A surface that mixes greasy side chains with charged and amide groups sets a binder two tasks: covering the hydrocarbon, and finding partners for any polar groups that lose their water. The site on this DUF3887 domain-containing protein from Methanolinea sp. SDB was such a surface, formed mainly from helices and strands. The binder was a nanobody of 113 residues, numbered here sequentially rather than by an antibody scheme. All structures were computed, and effects on binding were inferred from those models, never measured.

Target sequence: MIAFADPVTDNLMQGFSENNYTLYSRDFSVQMREGLDESVFEENRAMILSKIGPYVSRGDPVVTESGEYLIVRYPGEFVQEKDVEIRVVFRKGDDSHQVYGLWFNSPKLRS

Starting nanobody: DVQLQASGGGSVQAGGSLRLSCVASQNILQMFKLGWYRQVPGSQRERVALILGRRTEYAGSVEGRFTISRDNAKNSIYLQMNNLKPEDSAVYYCRARDPFSYWGQGTQVTVSS

Computed backbone of the complex, before any changes:
């Protein structure tokens, strides 16, 4: 079940790194695309880069459940902050493995 | 968790204006779905205004009179309410949904005829 999360996350982080919305949004649900279109992506990416720098790598995730969602939390390293949580939200039983949420969390991003 | 705190409600005569504010406990740049809802006792909360990425949407009953906006530097969401009518009286709630819902505490708006 969670085996699909790693490739989905690696793909979206590649899109993030390359400033490539088509790649970044490949697995977005319709709901996700509605809020996070290309112009919002560009603004959000710029903010993240300004606070924590480029993405470097991720570790293995921890998975938690919340209602009908699976929350997959990756420890992530960025050039200017090593302890960034990359949170990717999937829906239980969704065999298409769509992304319903994406959040980067760290002390620098919260300030 | 994100905490939201709404304010700016009060009493006003019909035709008047109010500006509601909602302050978030953290940076809202990653919040793409923001909104204002309202509720009259005994009824379900109804959607009033939404920000969906860079777009805005309004309930038909408030279109042309209300404007939702955000100020990312102040971590705030606003609802400017003009030409208020008695039927706009309600408790107003702000909401952020990315992807889980976070609700503010309500602020009362009372419009007298």
């Amino acid at each position: 079940m969670i085996a699909f999360a790693d490739p989905v996350t690696d793909n979206l982080m590649q899109g993030f790194s390359e400033n490539n919305y088509t790649l970044y949004s490949r697995d977005f649900s319709v709901q996700m695309r509605e809020g996070l279109d290309e112009s919002v992506f560009e603004e959000n990416r710029a903010m993240i880069l300004s606070k924590i720098g480029p993405y470097v790598s991720r570790g293995d995730p921890v998975v938690t459940e919340s209602g009908e969602y699976l929350i997959v939390r990756y420890p992530g390293e960025f050039v200017q902050e090593k302890d960034v949580e990359i949170r990717v939200v999937f829906r239980k039983g969704d065999d298409s493995h769509q992304v319903y949420g994406l959040w980067f969390n760290s002390p620098k991003l919260r300030s | 968790d994100v905490q939201l705190q709404a304010s700016g409600g009060g009493s006003v005569q019909a035709g008047g204006s109010l500006r509601l504010s909602c302050v978030a406990s953290q940076n809202i740049l990653q919040m793409f779905k923001l909104g204002w809802y309202r509720q009259v006792p005994g009824s379900q909360r109804e959607r009033v205004a939404l920000i969906l990425g860079r777009r805005t949407e309004y309930a038909g009953s408030v279109e042309g009179r209300f404007t939702i906006s955000r100020d990312n530097a102040k971590n705030s969401i606003y609802l400017q309410m003009n030409n208020l009518k008695p039927e706009d009286s309600a408790v107003y709630y702000c909401r952020a949904r990315d992807p889980f819902s976070y609700w503010g505490q309500g602020t009362q708006v009372t419009v007298s005829s």

Of the nanobody's three binding loops, CDR1 lay against the target's helices and reached the strand residue Trp103, CDR2 sat near target Ser39 and Glu43, and CDR3 rested on the strands. Each mutant was made from the baseline, the best design so far, and compared with it.

The first mutation, F100I, replaced a CDR3 ring that lay against target Ser66, Tyr69, Ile71 and Val89. With F100I, the modelled complex seemed just as tightly bound, so the baseline stayed. Ile100 retained only Tyr69, but CDR1 gained contacts with target Trp103, Glu43 and Asn44, which may have offset the loss.

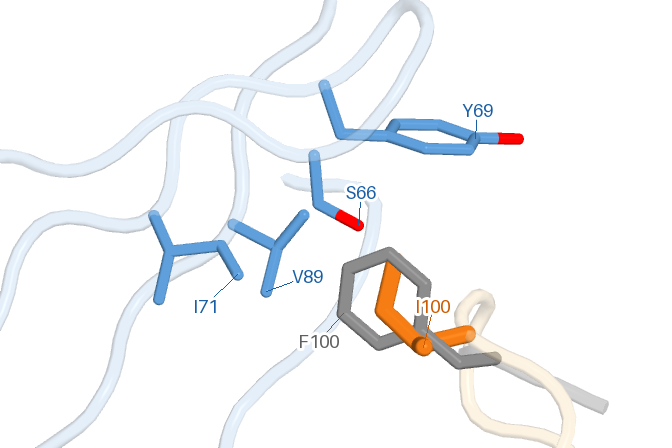
F100I beside target Ser66, Tyr69, Ile71 and Val89, with the old side chain gray, the new one orange and target residues blue, as in all close-ups. In every panel, a dashed line is a polar contact in that particular model; only those that persist from model to model count as bonds in the text.

In CDR2, G53L added a side chain where glycine had only grazed target Gly35 and Val40. It brought a steep decline in predicted binding and was discarded. The mutant could not be placed reliably on the target; perhaps leucine had no room so near the helices.

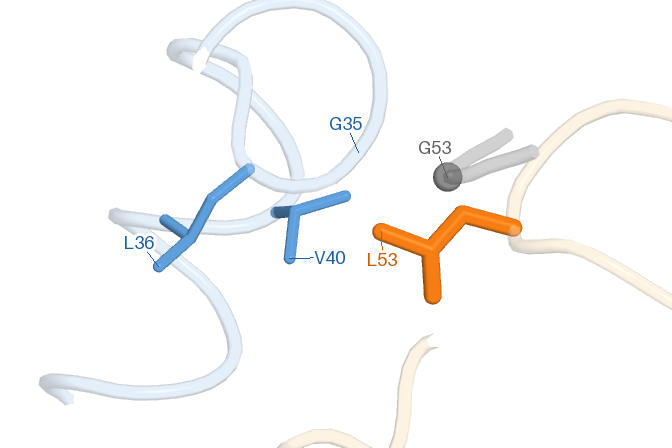
G53L with target Gly35, Leu36 and Val40.

G53Y put an aromatic ring at the same glycine, beside target Gly35 and Val40. The predicted effect was a severe impairment, and the baseline stood. Again no trustworthy arrangement emerged, consistent with a space too tight for bulky residues.

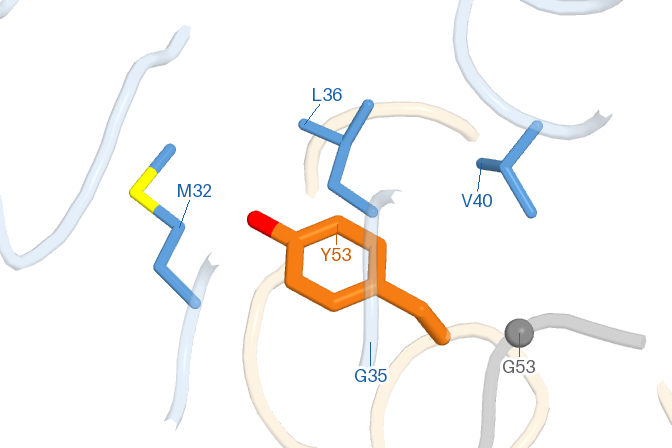
G53Y with target Met32, Gly35, Leu36 and Val40.

Q26Y+N27Q+L52N changed residues with only glancing contacts: Gln26 and Asn27 of CDR1 around target Trp103 and Arg110, and Leu52 of CDR2 at target Glu34. This mutant was predicted to bind much as the baseline did and was not kept. Tyr26 settled against target Trp103 and Asn105, Gln27 hydrogen-bonded to the backbone of target Leu109, and Asn52 remained peripheral. Such exposed contacts may have gained little over contact with water.

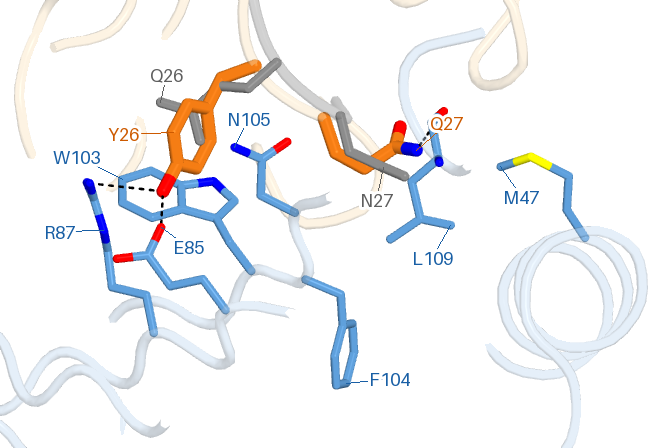
N27Q and Q26Y near target Trp103, Asn105 and Leu109, with the old binder laid onto the new pose.

L29P+F32Y+G53S altered Leu29, which touched target Met47; Phe32, which covered target Gly35, Leu36, Val40 and Asn44; and the lightly engaged Gly53. The computed complex seemed about as tightly bound, leaving the baseline unchanged. Pro29 kept Met47, Tyr32 shifted toward target Gln31 and Met32, and Ser53 hydrogen-bonded to target Asp37. A small polar residue thus appeared to fit at position 53, at least in this company.

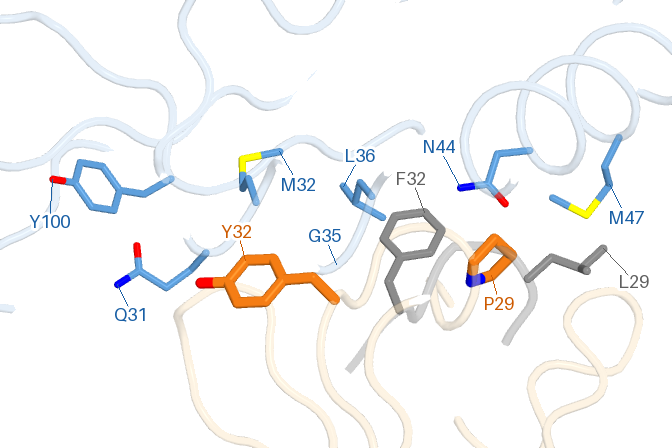
F32Y and L29P with target Gln31, Met32, Gly35, Leu36, Asn44 and Met47.

R54K+P99T+F100V touched two loops. Arg54 had hydrogen-bonded to target Ser39 and formed a salt bridge with Glu43, while Pro99 lay on target Val89 and Tyr100, and Phe100 on the adjoining strand patch. Predicted binding fell sharply, and the mutant was dropped. No dependable pose was found. Disturbing both loops may have removed too much support, but no single mutation could be blamed.

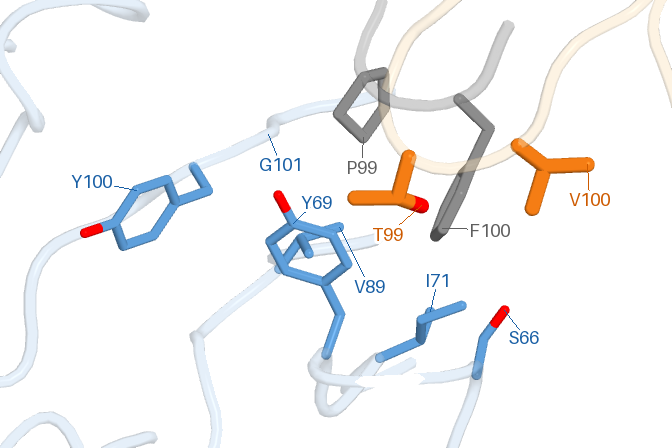
P99T and F100V with target Ser66, Tyr69, Ile71, Val89 and Tyr100.

D98G removed a CDR3 carboxylate that only brushed target Trp103. In the model this was a probable wash, and Asp98 stayed. Gly98 made no lasting contact and the nanobody shifted: its Gln26 gained a hydrogen bond to Trp103, while Phe32 left target Gly35 and Leu36. These changes may have cancelled.

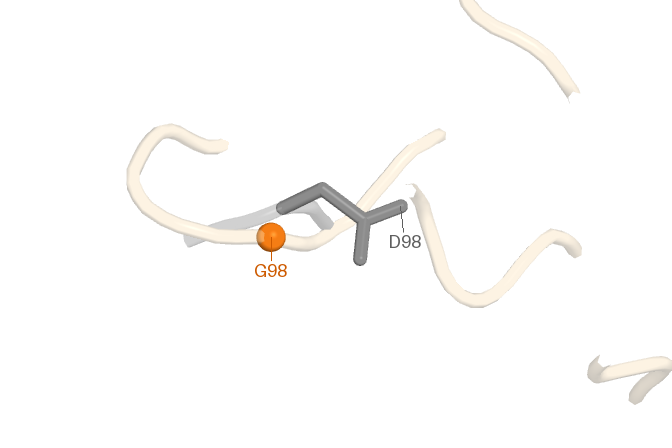
D98G with the old binder laid onto the new pose and no target residue close enough to draw.

R55H replaced a CDR2 arginine in marginal contact with target Glu34. This mutant was expected to bind less avidly than the baseline and was set aside. His55 had no persistent partner, although CDR1 gained contacts. Weaker attraction to the acidic Glu34 was a possible cause, but the contacts did not settle it.

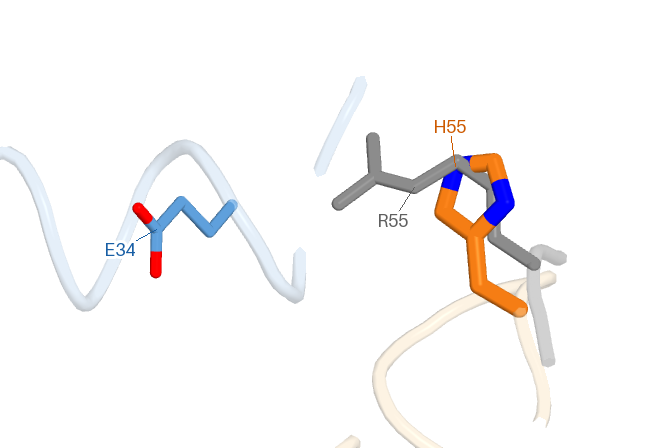
R55H with target Glu34.

R54H made the same exchange at Arg54, the partner of target Ser39 and Glu43. With R54H, the predicted complex seemed more tightly bound, and it became the baseline. His54 gave up the salt bridge but hydrogen-bonded to both residues and also lay against target Val40. A compact, less flexible ring plausibly supplied polar pairing and nonpolar contact together.

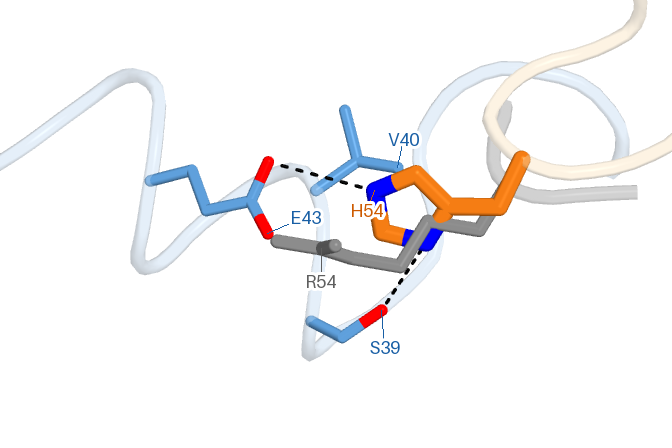
R54H with target Ser39, Val40 and Glu43.

H54L then exchanged that histidine, with its bonds to target Ser39 and Glu43, for pure hydrocarbon. The result was a large decline in predicted binding, so His54 remained. The model gave no reliable placement. Leucine cannot hydrogen-bond through its side chain and may have left these polar groups unsatisfied.

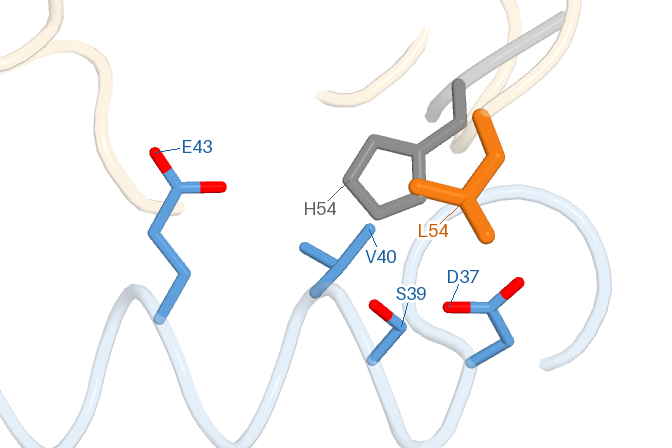
H54L with target Asp37, Ser39, Val40 and Glu43.

F32P removed the CDR1 ring covering target Gly35, Leu36, Val40 and Asn44. The prediction was a probable wash, and the mutation was not adopted. Pro32 touched only Gly35, while the backbone of binder Leu29 gained a hydrogen bond to Asn44. The ring's broad contact apparently was replaceable.

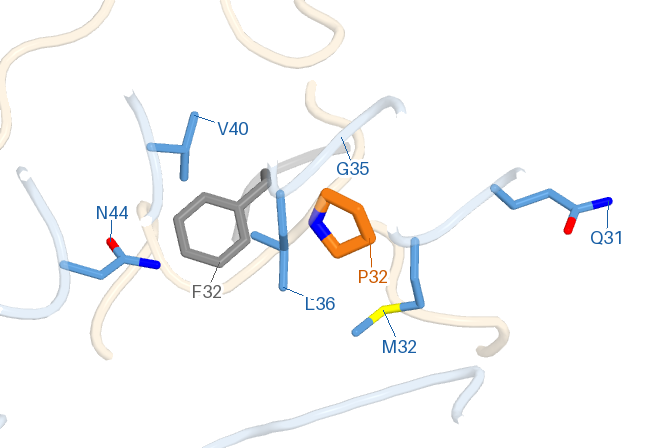
F32P with target Gln31, Met32, Gly35, Leu36, Val40 and Asn44.

Q30N shortened a CDR1 glutamine that rested on target Trp103 and hydrogen-bonded to the backbone of Phe104. This mutant was expected to bind about as avidly as the baseline, which was retained. Asn30 bonded instead to target Asn44 and the Leu102 backbone, while binder Asn27 took over the Phe104 bond. The amides seemed to have traded partners without net gain.

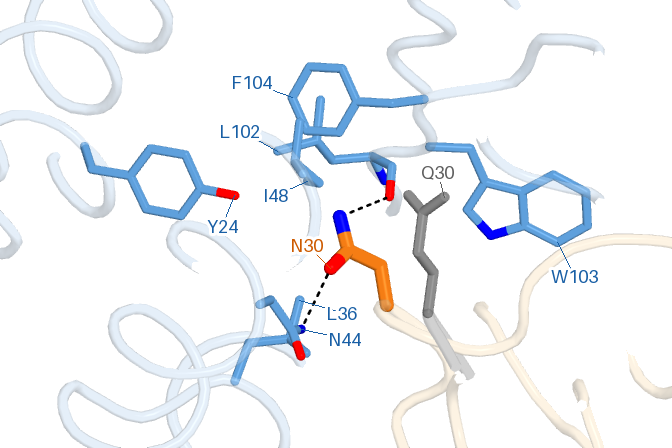
Q30N with target Leu36, Asn44, Leu102, Trp103 and Phe104.

F100W enlarged the CDR3 ring lying on target Ser66, Tyr69, Ile71 and Val89. With F100W, the modelled complex seemed more loosely bound, and phenylalanine stayed. Trp100 kept Ile71 and Val89 and reached Trp103, but lost Ser66 and Tyr69, suggesting that the larger ring fitted this patch poorly.

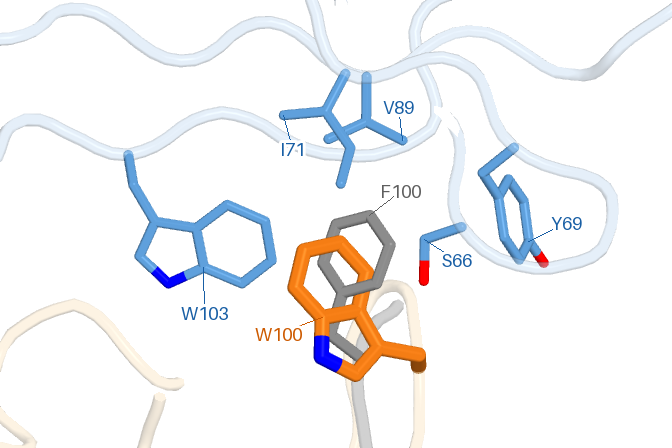
F100W with target Ser66, Tyr69, Ile71, Val89 and Trp103.

F32I put a branched aliphatic residue in place of the ring over target Gly35, Leu36, Val40 and Asn44. It produced a large improvement in predicted binding and joined R54H in the baseline. Ile32 lay against target Met32. Binder Asn27 gained hydrogen bonds to target Trp103 and Phe104, displacing Gln30 from the latter, and the Leu29 backbone bonded to Asn44. Isoleucine may have let CDR1 seat better; proline had also removed the ring without this benefit, so shape probably mattered as well as size.

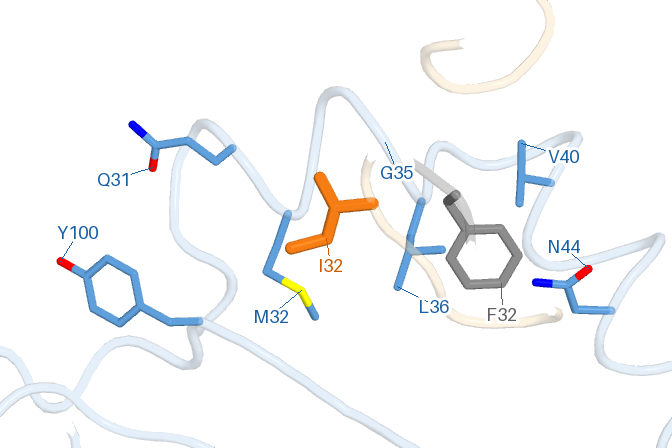
F32I with target Gln31, Met32, Gly35, Leu36, Val40 and Asn44.

F100Y added a hydroxyl to the ring contacting target Ser66, Tyr69, Ile71 and Val89. The model indicated a severe impairment, and the mutant was rejected. The binder's Tyr100 kept only Ser66 and Ile71, and its Asn27 lost the bonds to Trp103 and Phe104. Accommodating a hydroxyl on this largely nonpolar patch may have unsettled CDR1 too.

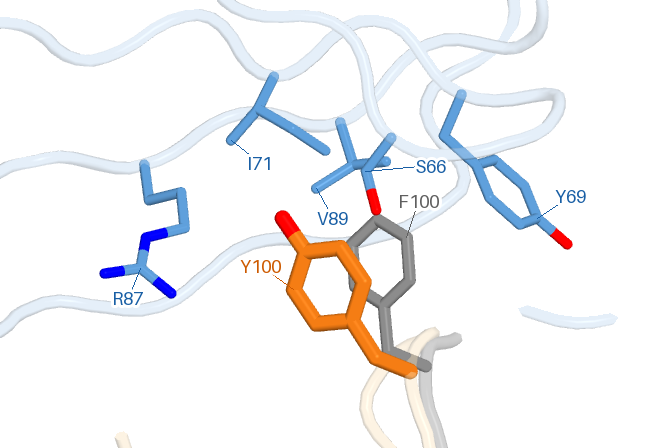
F100Y with target Ser66, Tyr69, Ile71, Arg87 and Val89.

G53A+D98G+F100L changed Gly53, which skimmed target Glu34, Gly35 and Val40; Asp98, by now in a salt bridge with target Arg87; and Phe100 on the strands. This mutant was predicted to bind far less avidly and was not carried forward. The pose shifted, the salt bridge vanished, Leu100 missed Ser66, and binder Asn27 lost its strand bonds. D98G had been neutral before that bridge formed and may have cost more here, but the three effects could not be separated.

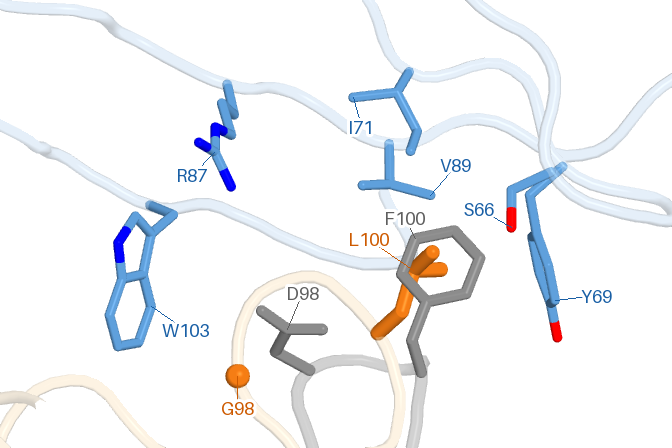
F100L and D98G with target Ser66, Tyr69, Ile71, Arg87, Val89 and Trp103.

L29Q placed an amide where leucine lay against target Asn44, Met47 and Ile48. The computed complex seemed more loosely bound, so Leu29 stayed. Gln29 added hydrogen bonds to Asn44 and the Glu43 backbone, but lost Ile48, and binder Asn27 again lost its strand bonds. The new polar contacts probably did not repay those losses.

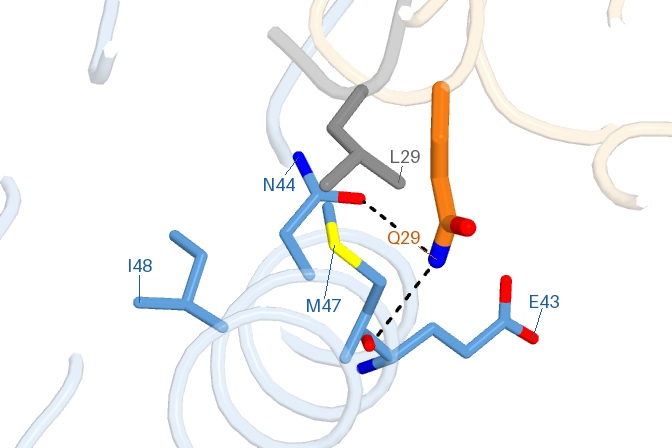
L29Q with target Glu43, Asn44, Met47 and Ile48.

M31F+K33S+L52T replaced Met31, which grazed target Leu36; Lys33, which had no regular partner; and Leu52, which rested on target Glu34. Predicted binding improved, and all three entered the baseline. Phe31 made only light contacts, Ser33 none that lasted, and Thr52 kept Glu34. Binder Asn27 switched from the strand to target Asn44, while Leu29 gained Val40 and Glu43. The benefit may have been indirect, and no one mutation could be credited.

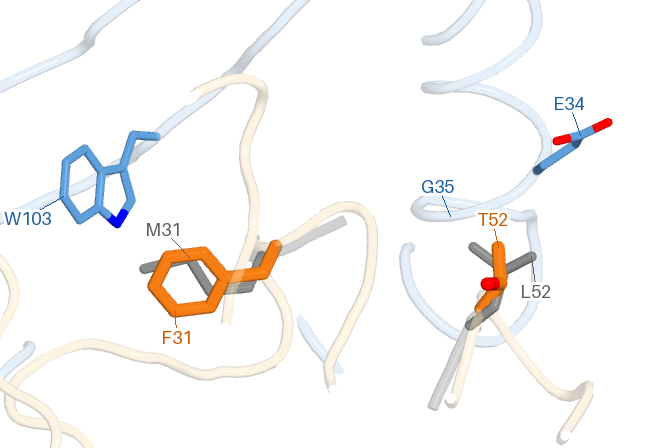
L52T and M31F with target Glu34, Gly35 and Trp103.

The best design overall was therefore M31F+F32I+K33S+L52T+R54H. It had a confidently modelled interface and was predicted to bind far better than the starting nanobody.

Final nanobody: DVQLQASGGGSVQAGGSLRLSCVASQNILQFISLGWYRQVPGSQRERVALITGHRTEYAGSVEGRFTISRDNAKNSIYLQMNNLKPEDSAVYYCRARDPFSYWGQGTQVTVSS

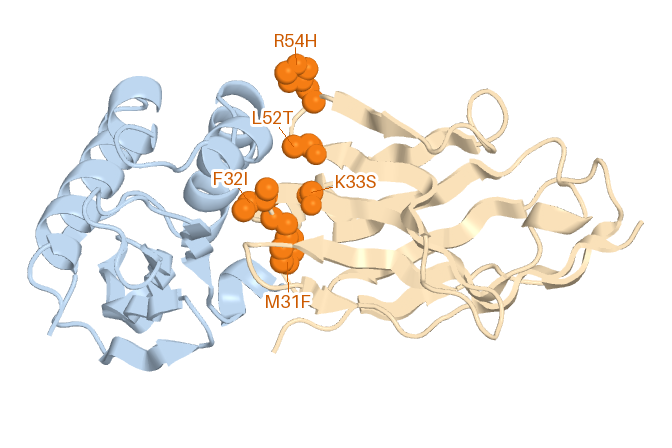
The whole final complex, with the target pale blue, the binder pale orange and side chains that differ from the start as orange spheres.

The predictions favored nonpolar contact on both the strands and the helices. On the strands, binder Pro99 and Phe100 covered the patch around target Tyr69, Ile71 and Val89, with Asp98 pairing with Arg87 alongside. Position 100 suited phenylalanine, tolerated isoleucine in the starting design, and fared poorly with tryptophan or tyrosine. On the helices, the models preferred a hydrophobic residue at binder position 29 against target Met47, and isoleucine at position 32 against Met32.

Around these contacts, the predictions favored well-placed polar groups. Binder Asn27 bonded to target Asn44, and Gln30 to the Phe104 backbone beside Trp103, which binder Val2 and Gln26 also covered. Position 54 did best with histidine, which ended up bonded to target Asp37 while framework Asn72 engaged Glu43. The models argued against leucine at 54, bulk at 53, histidine for Arg55, and glutamine for Leu29, even though that last exchange offered new hydrogen bonds.